Binder design on a rice response regulator: a nanobody, mutation by mutation

One aspartate gives this site its character: a lone acid on a helix, with greasy side chains for close neighbors. It belongs to the response regulatory domain of ORR29 from rice, a member of the family that relays signals by accepting a phosphate. Here is the target sequence: SAMVIDEDKCHADSTSYMLSAELNFSVTVFTSPIKALDFLQNHAEGVDLVLADVHMEEMNGFDFLKVARELHKSIQVIMMSTETTMYTMKRCVKLGAQFLVNKPLDAGTIKNLWQYVD

That aspartate is Asp38. Ile34 and Leu37 lie beside it on the helix, with Lys35 and Gln41 close by. A second helix supplies Asp63, Val67, Glu70 and Leu71, and a loop adds Glu58 and Met59. The surface is therefore oily in the middle and largely acidic around it.

The binder was a nanobody, which reaches its target mainly through three loops, CDR1, CDR2 and CDR3. Residues are numbered straight along each chain, not by an antibody scheme. The starting sequence was: QVQLVESGGGLVQAGDSLRLSCAASGRTSGILYYAWFRQAPGKEREFVAAIFRILGKTYYADSVRGRFTISKDNAKNTVNLRMNSLKSEDTAIYYCAASDEYLGDLGPDPEDYQYWGQGTQVTVSS

Backbone model:
Amino acid sequence: SAMVIDEDKCHADSTSYMLSAELNFSVTVFTSPIKALDFLQNHAEGVDLVLADVHMEEMNGFDFLKVARELHKSIQVIMMSTETTMYTMKRCVKLGAQFLVNKPLDAGTIKNLWQYVD
Amino acid sequence: QVQLVESGGGLVQAGDSLRLSCAASGRTSGILYYAWFRQAPGKEREFVAAIFRILGKTYYADSVRGRFTISKDNAKNTVNLRMNSLKSEDTAIYYCAASDEYLGDLGPDPEDYQYWGQGTQVTVSS
Repeated sequence: SAMVIDEDKCHADSTSYMLSAELNFSVTVFTSPIKALDFLQNHAEGVDLVLADVHMEEMNGFDFLKVARELHKSIQVIMMSTETTMYTMKRCVKLGAQFLVNKPLDAGTIKNLWQYVD
Repeated sequence: QVQLVESGGGLVQAGDSLRLSCAASGRTSGILYYAWFRQAPGKEREFVAAIFRILGKTYYADSVRGRFTISKDNAKNTVNLRMNSLKSEDTAIYYCAASDEYLGDLGPDPEDYQYWGQGTQVTVSS
């Protein structure tokens, strides 16, 4: 199963729909990174992949990535951003993200995410 | 809408141990940090210890590190401060505090906490 965290409800639902449709994932959507961390604290064994936005006001995505990785060191997190600069990519990798993808996500990008599930 | 009520304070001798408890009630699901602060007469309120709810990570002022232990009992919804090897310098009113904002790795500033208890007096006699 997968988890999508994006404060923009429309983008979060679009991403969730694509993951379900293209990869047949069971997807849980959060518009609050804090509520997502609560969920992970209690249900992490069922989550194979996390897609999280970099730019969130409640808690930026880099902080989310750090906390999520400390909760579950093996969790696979892919960050999403409208800006995929070299700096942003290097920071994501340094913090333990598996990959950084550009928003908006397209079907091709989504189809490649199966590599991180198992 | 979060209420915090401290208990466990009292008069003890130097070297003794004491356990403070803070009962949290109300809308506590949004709380990210619980902390203890203390204030001695004529001094500013000072940070003692904090716990980050999600990771359970704990933070301590240098003056209490190794002697005090903060913990959270989720079943009772209480935050505890176990104080060992008490010194006369530990004499103060101890306040329980809570924050619903993400503070990063540290939260020593009283202004970062939105909810406060009324305090419990700890007096350590020599």

Models generated every complex discussed here, and the binding effects were predicted by scoring those interfaces; nothing was measured. The starting design had no reliable predicted placement on the target. Each mutant was built on the incumbent, the best design so far.

We began in CDR2 with R53H. This mutant was less likely to bind, by the model, so the starting design remained the incumbent. Neither version was placed reliably, so there were no contacts to compare. Histidine carries much less positive charge than arginine, which may matter beside an acidic surface.

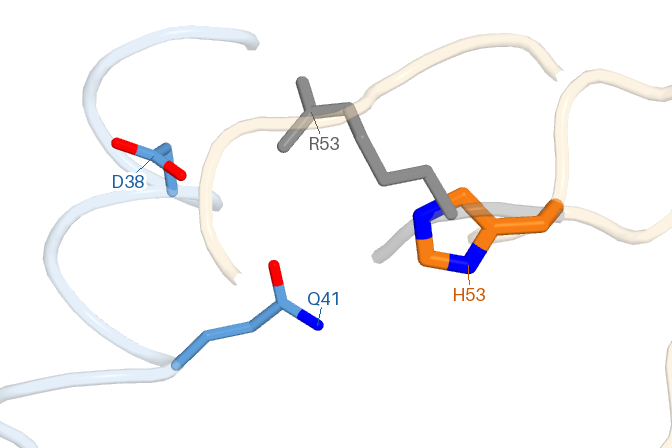
R53H in close-up, with the old side chain gray, the new one orange, and the target's Asp38 and Gln41 blue. Throughout, dashed lines are the polar contacts of just the one model drawn; the discussion ignores those that don't recur across predictions.

Next came G104D, in CDR3. The calculation disfavored it, and the incumbent stayed. Aspartate puts a charged side chain where glycine has none, but without a dependable pose on either side, the contacts could not say why that hurt.

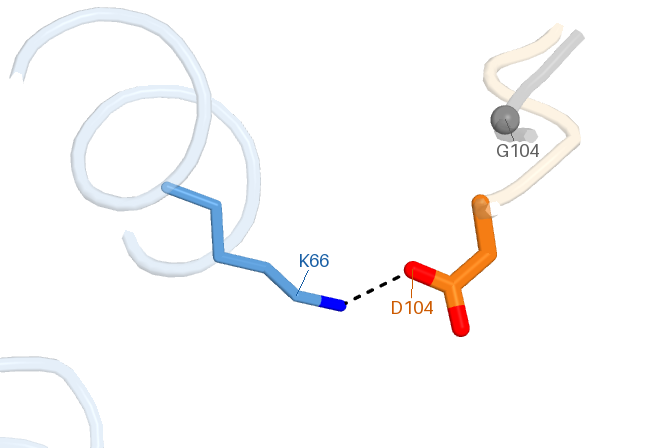
G104D in close-up, with the target's Lys66.

The third mutant touched all three loops: L32S+F52N+Y102G. Computed binding went down, and the incumbent was kept. The poses were again uncertain. Together the mutations removed a good deal of greasy and aromatic surface, a plausible loss against an oily patch, though no single one can be blamed.

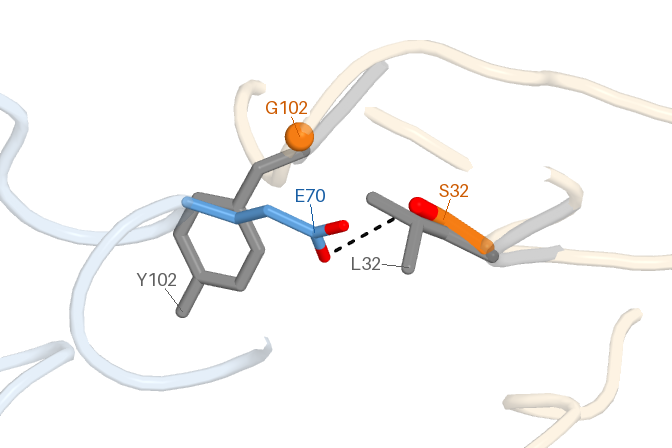
Y102G and L32S in close-up near the target's Glu70, with the old binder laid onto the new pose.

Then a single mutation in CDR2, L55K. It was less likely to bind, by the model, and was not carried forward. No trusted contacts existed before or after. Lysine swaps an oily side chain for a charged one, which probably suits a greasy surface poorly.

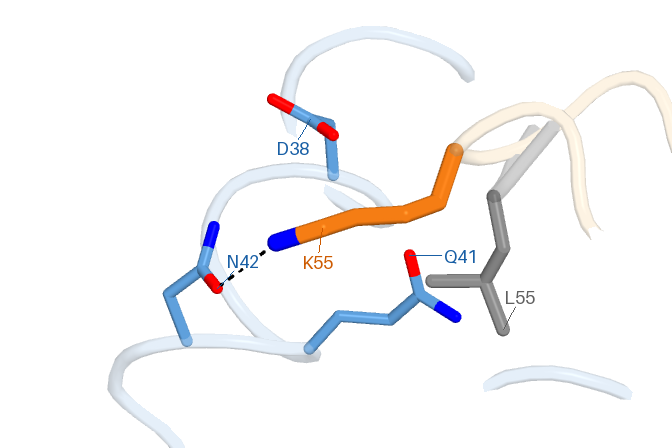
L55K in close-up with the target's Asp38, Gln41 and Asn42, the old binder laid onto the new pose.

A gentler pair followed at neighboring positions, I54V+L55M. This too was disfavored by the calculation, leaving the incumbent in place. Both new side chains are still hydrophobic, so the likelier issue is size and shape: valine is shorter than isoleucine, and methionine is slimmer and more flexible than leucine. The uncertain poses could not separate the two effects.

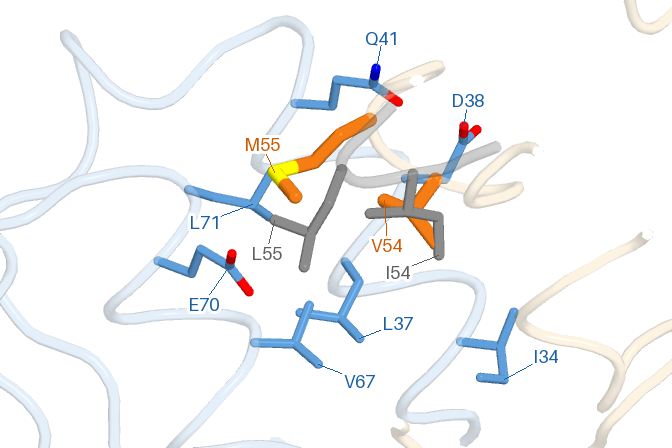
I54V and L55M in close-up, among the target's Ile34, Leu37, Asp38, Gln41, Val67, Glu70 and Leu71.

L32K+F52V+Y102N returned to the three loops. Computed binding fell, and the incumbent stood. With no settled interface to inspect, the best inference is a general one: the set gave up two aromatic rings and added a charge, at the expense of hydrophobic surface.

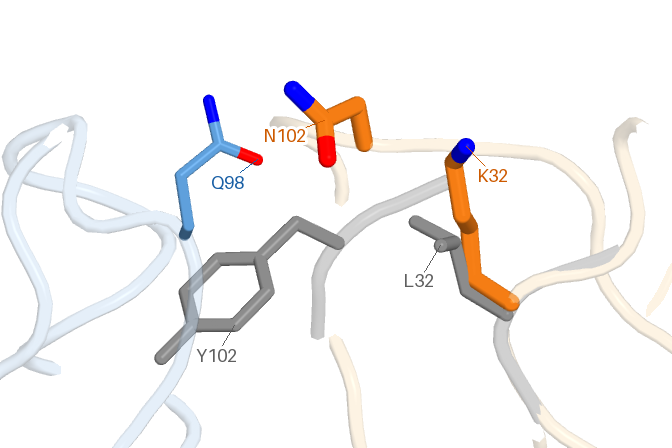
Y102N and L32K in close-up near the target's Gln98, with the old binder laid onto the new pose.

The next mutant was I54Y+G104D, one mutation in CDR2 and one in CDR3. By the model it was less likely to bind than the incumbent, which was retained. Tyrosine is much bulkier than isoleucine and carries a polar hydroxyl, so a poor fit is possible. G104D had already been disfavored alone, however, and the poses did not settle the matter.

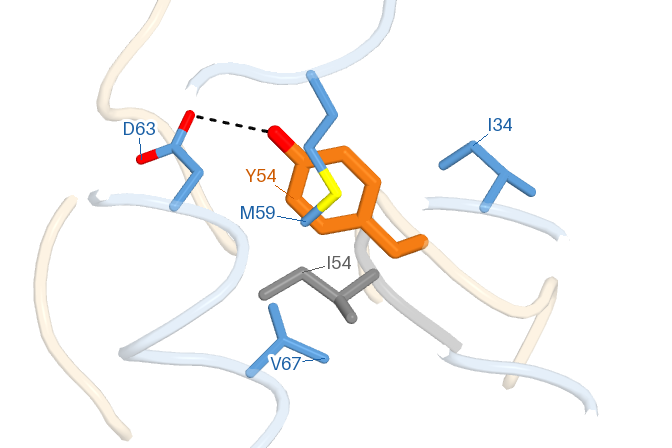
I54Y in close-up with the target's Ile34, Met59, Asp63 and Val67, the old binder laid onto the new pose.

Back at position 53, we looked at R53N. The calculation disfavored it, and arginine was kept. Asparagine is polar but uncharged, so this mutant, like R53H, gave up positive charge. That fits the idea that the acidic surroundings favor arginine, although neither model offered firm contacts to prove it.

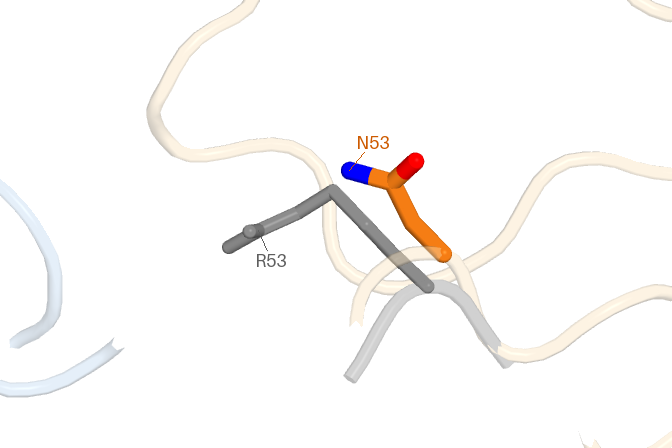
R53N in close-up, with the old binder laid onto the new pose and no target residue close enough to be drawn.

I54L was about as conservative as a mutation can be. Even so, computed binding went down, and isoleucine stayed in the incumbent. The two side chains have the same atoms but branch at different points, so shape is the natural suspect. The uncertain placement left it at that.

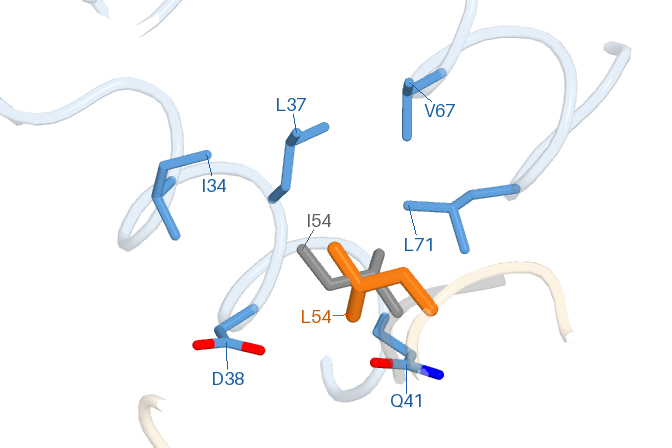
I54L in close-up, with the target's Ile34, Leu37, Asp38, Gln41, Val67 and Leu71.

Now three mutations in CDR3: D100R+E101R+G107V. This mutant was more likely to bind, by the model, and became the new incumbent. Arg100 only grazed the target's Ile34, while Arg101 and Val107 made no lasting contact, so direct contacts explain little. Trading two acids for two bases may have eased the approach to an acidic surface, but the three mutations were never separated.

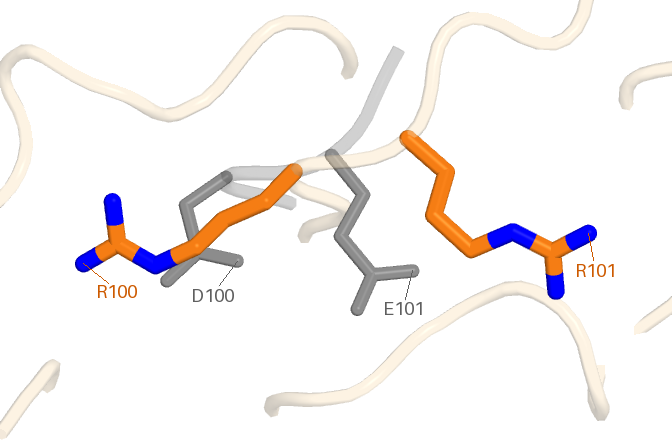
D100R and E101R in close-up, with no target residue close enough to be drawn.

On that background came L32A+G104D. The calculation favored the pair, and both mutations were carried forward. Leu32 had packed against the target's Ile34, and the smaller Ala32 still did. Asp104, like Gly104, had no steady contact. Elsewhere, Ile54 now packed on Asp38, and the backbone of Tyr102 hydrogen-bonded with that of Glu58. Perhaps the smaller side chain let the loops settle, but the pair cannot be split. G104D had fared worse on the starting design, so its background, its partner or both mattered.

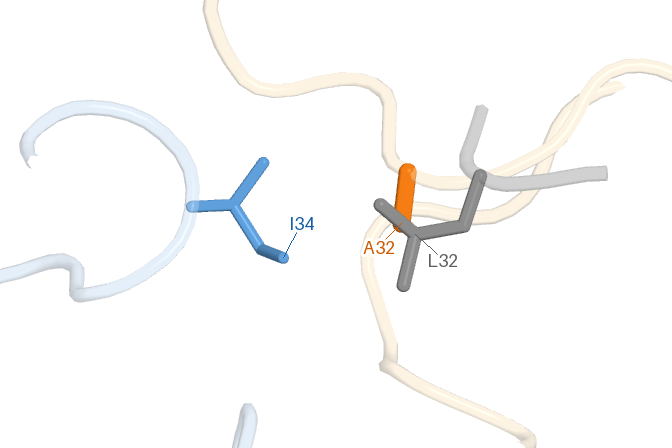
L32A in close-up, with the target's Ile34.

D112N, a single mutation near the end of CDR3, was next. Computed binding went up, and Asn112 joined the incumbent. Neither side chain held any steady contact with the target, so the interface does not show the reason. Removing a negative charge from a binder that faces several acids is one possibility.

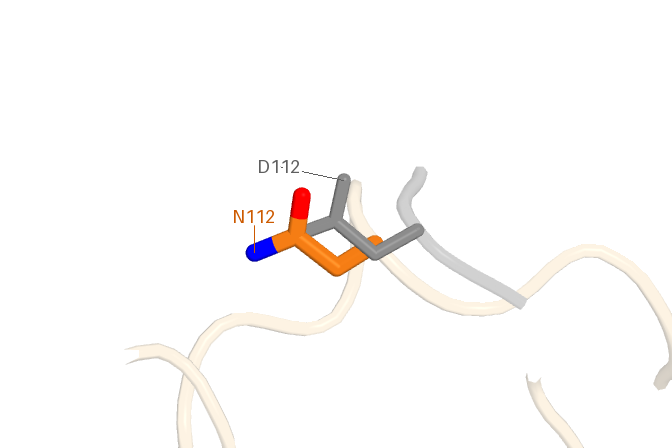
D112N in close-up, with no target residue close enough to be drawn.

The following mutant combined CDR1 and CDR3: Y34M+P108L+D109P. It was more likely to bind, by the model, and replaced the incumbent. None of the three positions had a steady contact before or after, and Tyr102 even lost its packing on Val67. The contacts therefore do not account for the gain. Moving a proline, a stiff residue, may have changed the loop's shape.

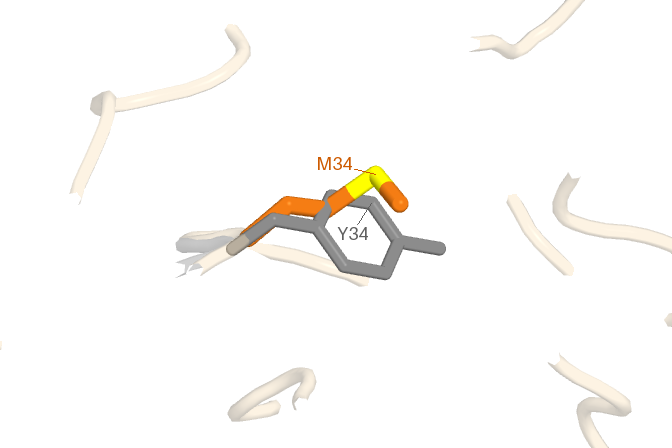
Y34M in close-up, with no target residue close enough to be drawn.

L55F+R100K+Y102H tested the contact loops directly. The calculation disfavored it heavily, and the incumbent held. Leu55 had packed on Val67, Glu70 and Leu71. Tyr102 had packed on Met59 and Asp63, besides its backbone bond with Glu58, and Arg100 had only brushed Ile34 and Glu58. In the mutant, no reliable placement survived. Phenylalanine may be too bulky for leucine's spot, but histidine's loss of greasy surface could equally be at fault.

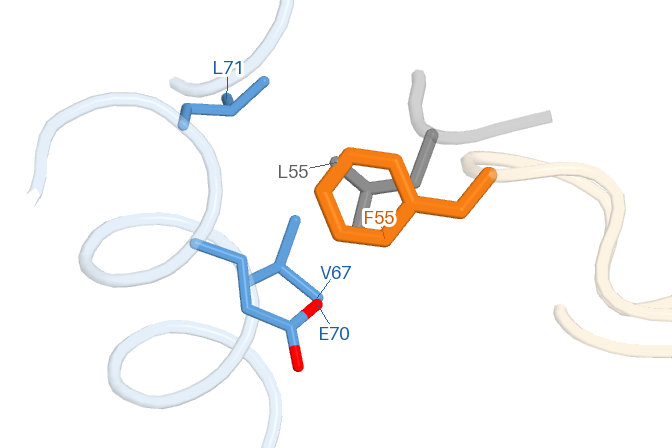
L55F in close-up, with the target's Val67, Glu70 and Leu71.

S29K+L55M paired CDR1 with CDR2. Computed binding dropped by a large margin, and neither mutation was kept. Yet the listed contacts were unchanged: residue 29 still skimmed Ile34, Lys35 and Asp38, and residue 55 still packed on Val67, Glu70 and Leu71. Methionine's looser shape may fill the space less well, but the contacts themselves do not explain so large a drop.

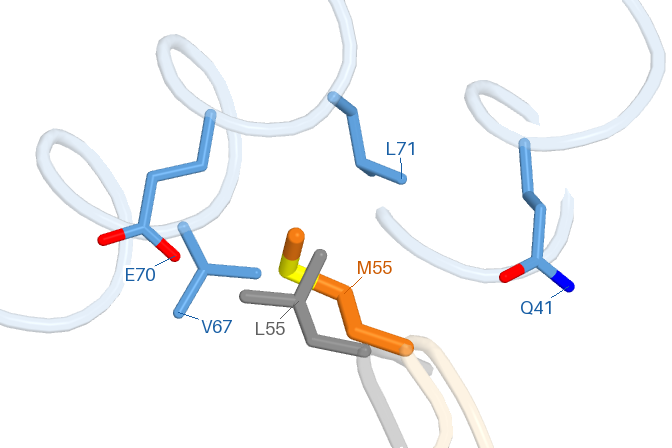
L55M in close-up, with the target's Gln41, Val67, Glu70 and Leu71.

R100D reversed the charge at one CDR3 position. The model called it a near tie, and the incumbent, with Arg100, was retained. Both side chains made only passing contact with Ile34 and Glu58. A residue so lightly engaged probably has little say, whatever its charge.

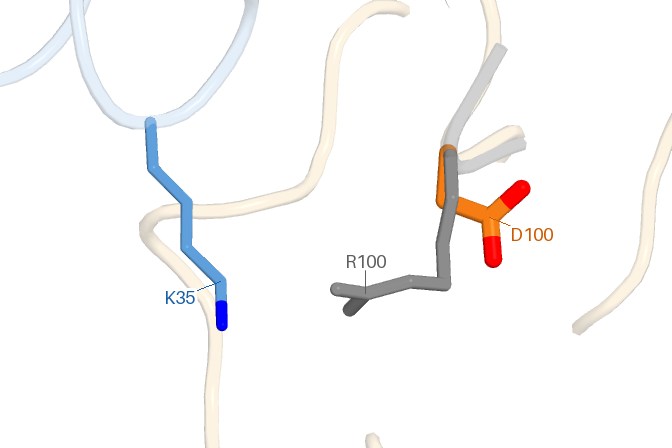
R100D in close-up, with the target's Lys35.

I54Y+R101E came next, and it was far less likely to bind, by the model; the incumbent was unchanged. Ile54 had packed on Leu37, Asp38 and Leu71, and its backbone had hydrogen-bonded to Gln41. Arg101 had lightly touched Glu58. The mutant had no dependable pose. Tyrosine's bulk may have clashed with that snug packing, though an acid placed near Glu58 could also have contributed.

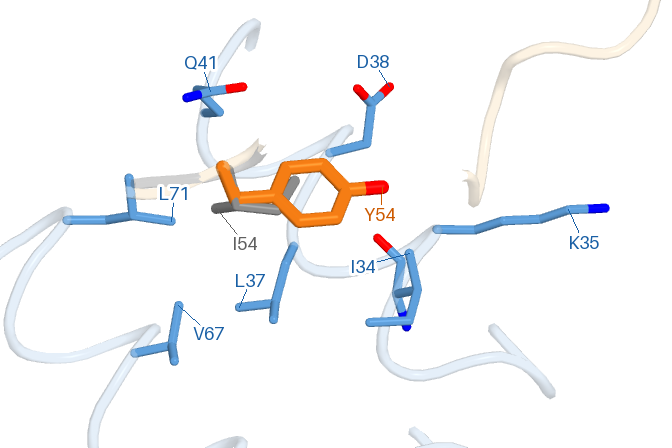
I54Y in close-up, laid onto the earlier design's pose, with the target's Ile34, Lys35, Leu37, Asp38, Gln41, Val67 and Leu71.

S29Q+L55W+R101N changed all three loops. It was strongly disfavored by the calculation, and the incumbent stayed. Leu55's packing on Val67, Glu70 and Leu71 could no longer be placed with confidence, nor could the light touches from positions 29 and 101. Tryptophan is far larger than leucine, a likely strain on the fit, but the other two mutations cannot be cleared.

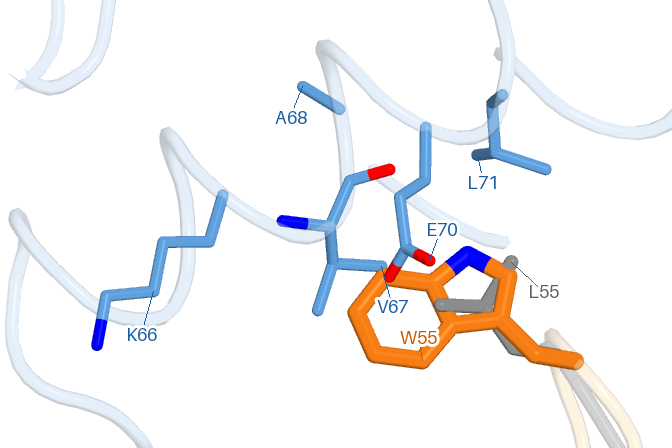
L55W in close-up, laid onto the earlier design's pose, with the target's Lys66, Val67, Ala68, Glu70 and Leu71.

That left the mutant that introduced Y34M+P108L+D109P as the best overall, carrying the earlier gains as well. It was predicted far more likely to bind than the starting design, and its modelled interface was confident. In it, Arg53 formed a salt bridge with Asp38 and Phe52 packed on Val67. The final sequence was: QVQLVESGGGLVQAGDSLRLSCAASGRTSGIAYMAWFRQAPGKEREFVAAIFRILGKTYYADSVRGRFTISKDNAKNTVNLRMNSLKSEDTAIYYCAASRRYLDDLVLPPENYQYWGQGTQVTVSS

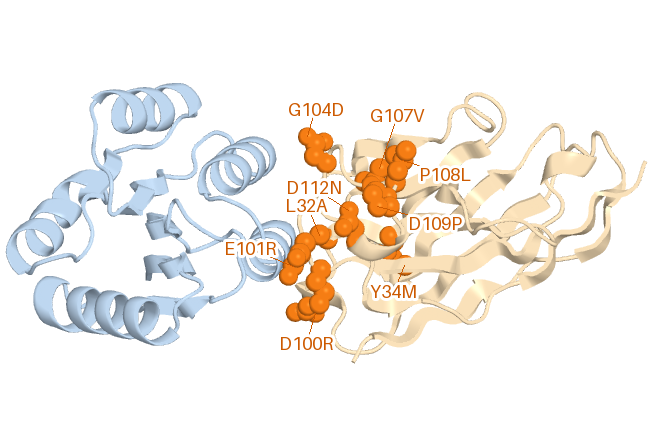
The whole final complex, with the target pale blue, the binder pale orange, and the side chains that differ from the start as orange spheres.

So what did this target want from a binder? The predictions favored a CDR2 that is greasy, with one positive charge. At 55, leucine suited Val67, Glu70 and Leu71: lysine fared worse alone, and methionine, phenylalanine and tryptophan fared worse in company. At 54, isoleucine fitted Leu37, Asp38 and Leu71; even leucine was disfavored alone, while valine and tyrosine lost in combinations. At 53, arginine matched Asp38, and both replacements that gave up its charge did worse.

Phe52 and Tyr102 appeared worth keeping for their packing, although their replacements were only ever tried in groups. At 32, a small alanine was enough to meet Ile34, at least alongside G104D. Position 100 tolerated either charge. Positions 29 and 101 remain unresolved, because their later mutations always came with a change at 54 or 55. The gains involving 34, 107, 108, 109 and 112 came without steady contacts at those positions, so they are observations rather than rules. What the predictions advise against is clearest in CDR2: a charge at 55, a reshaped side chain at 54, or the loss of arginine's charge at 53.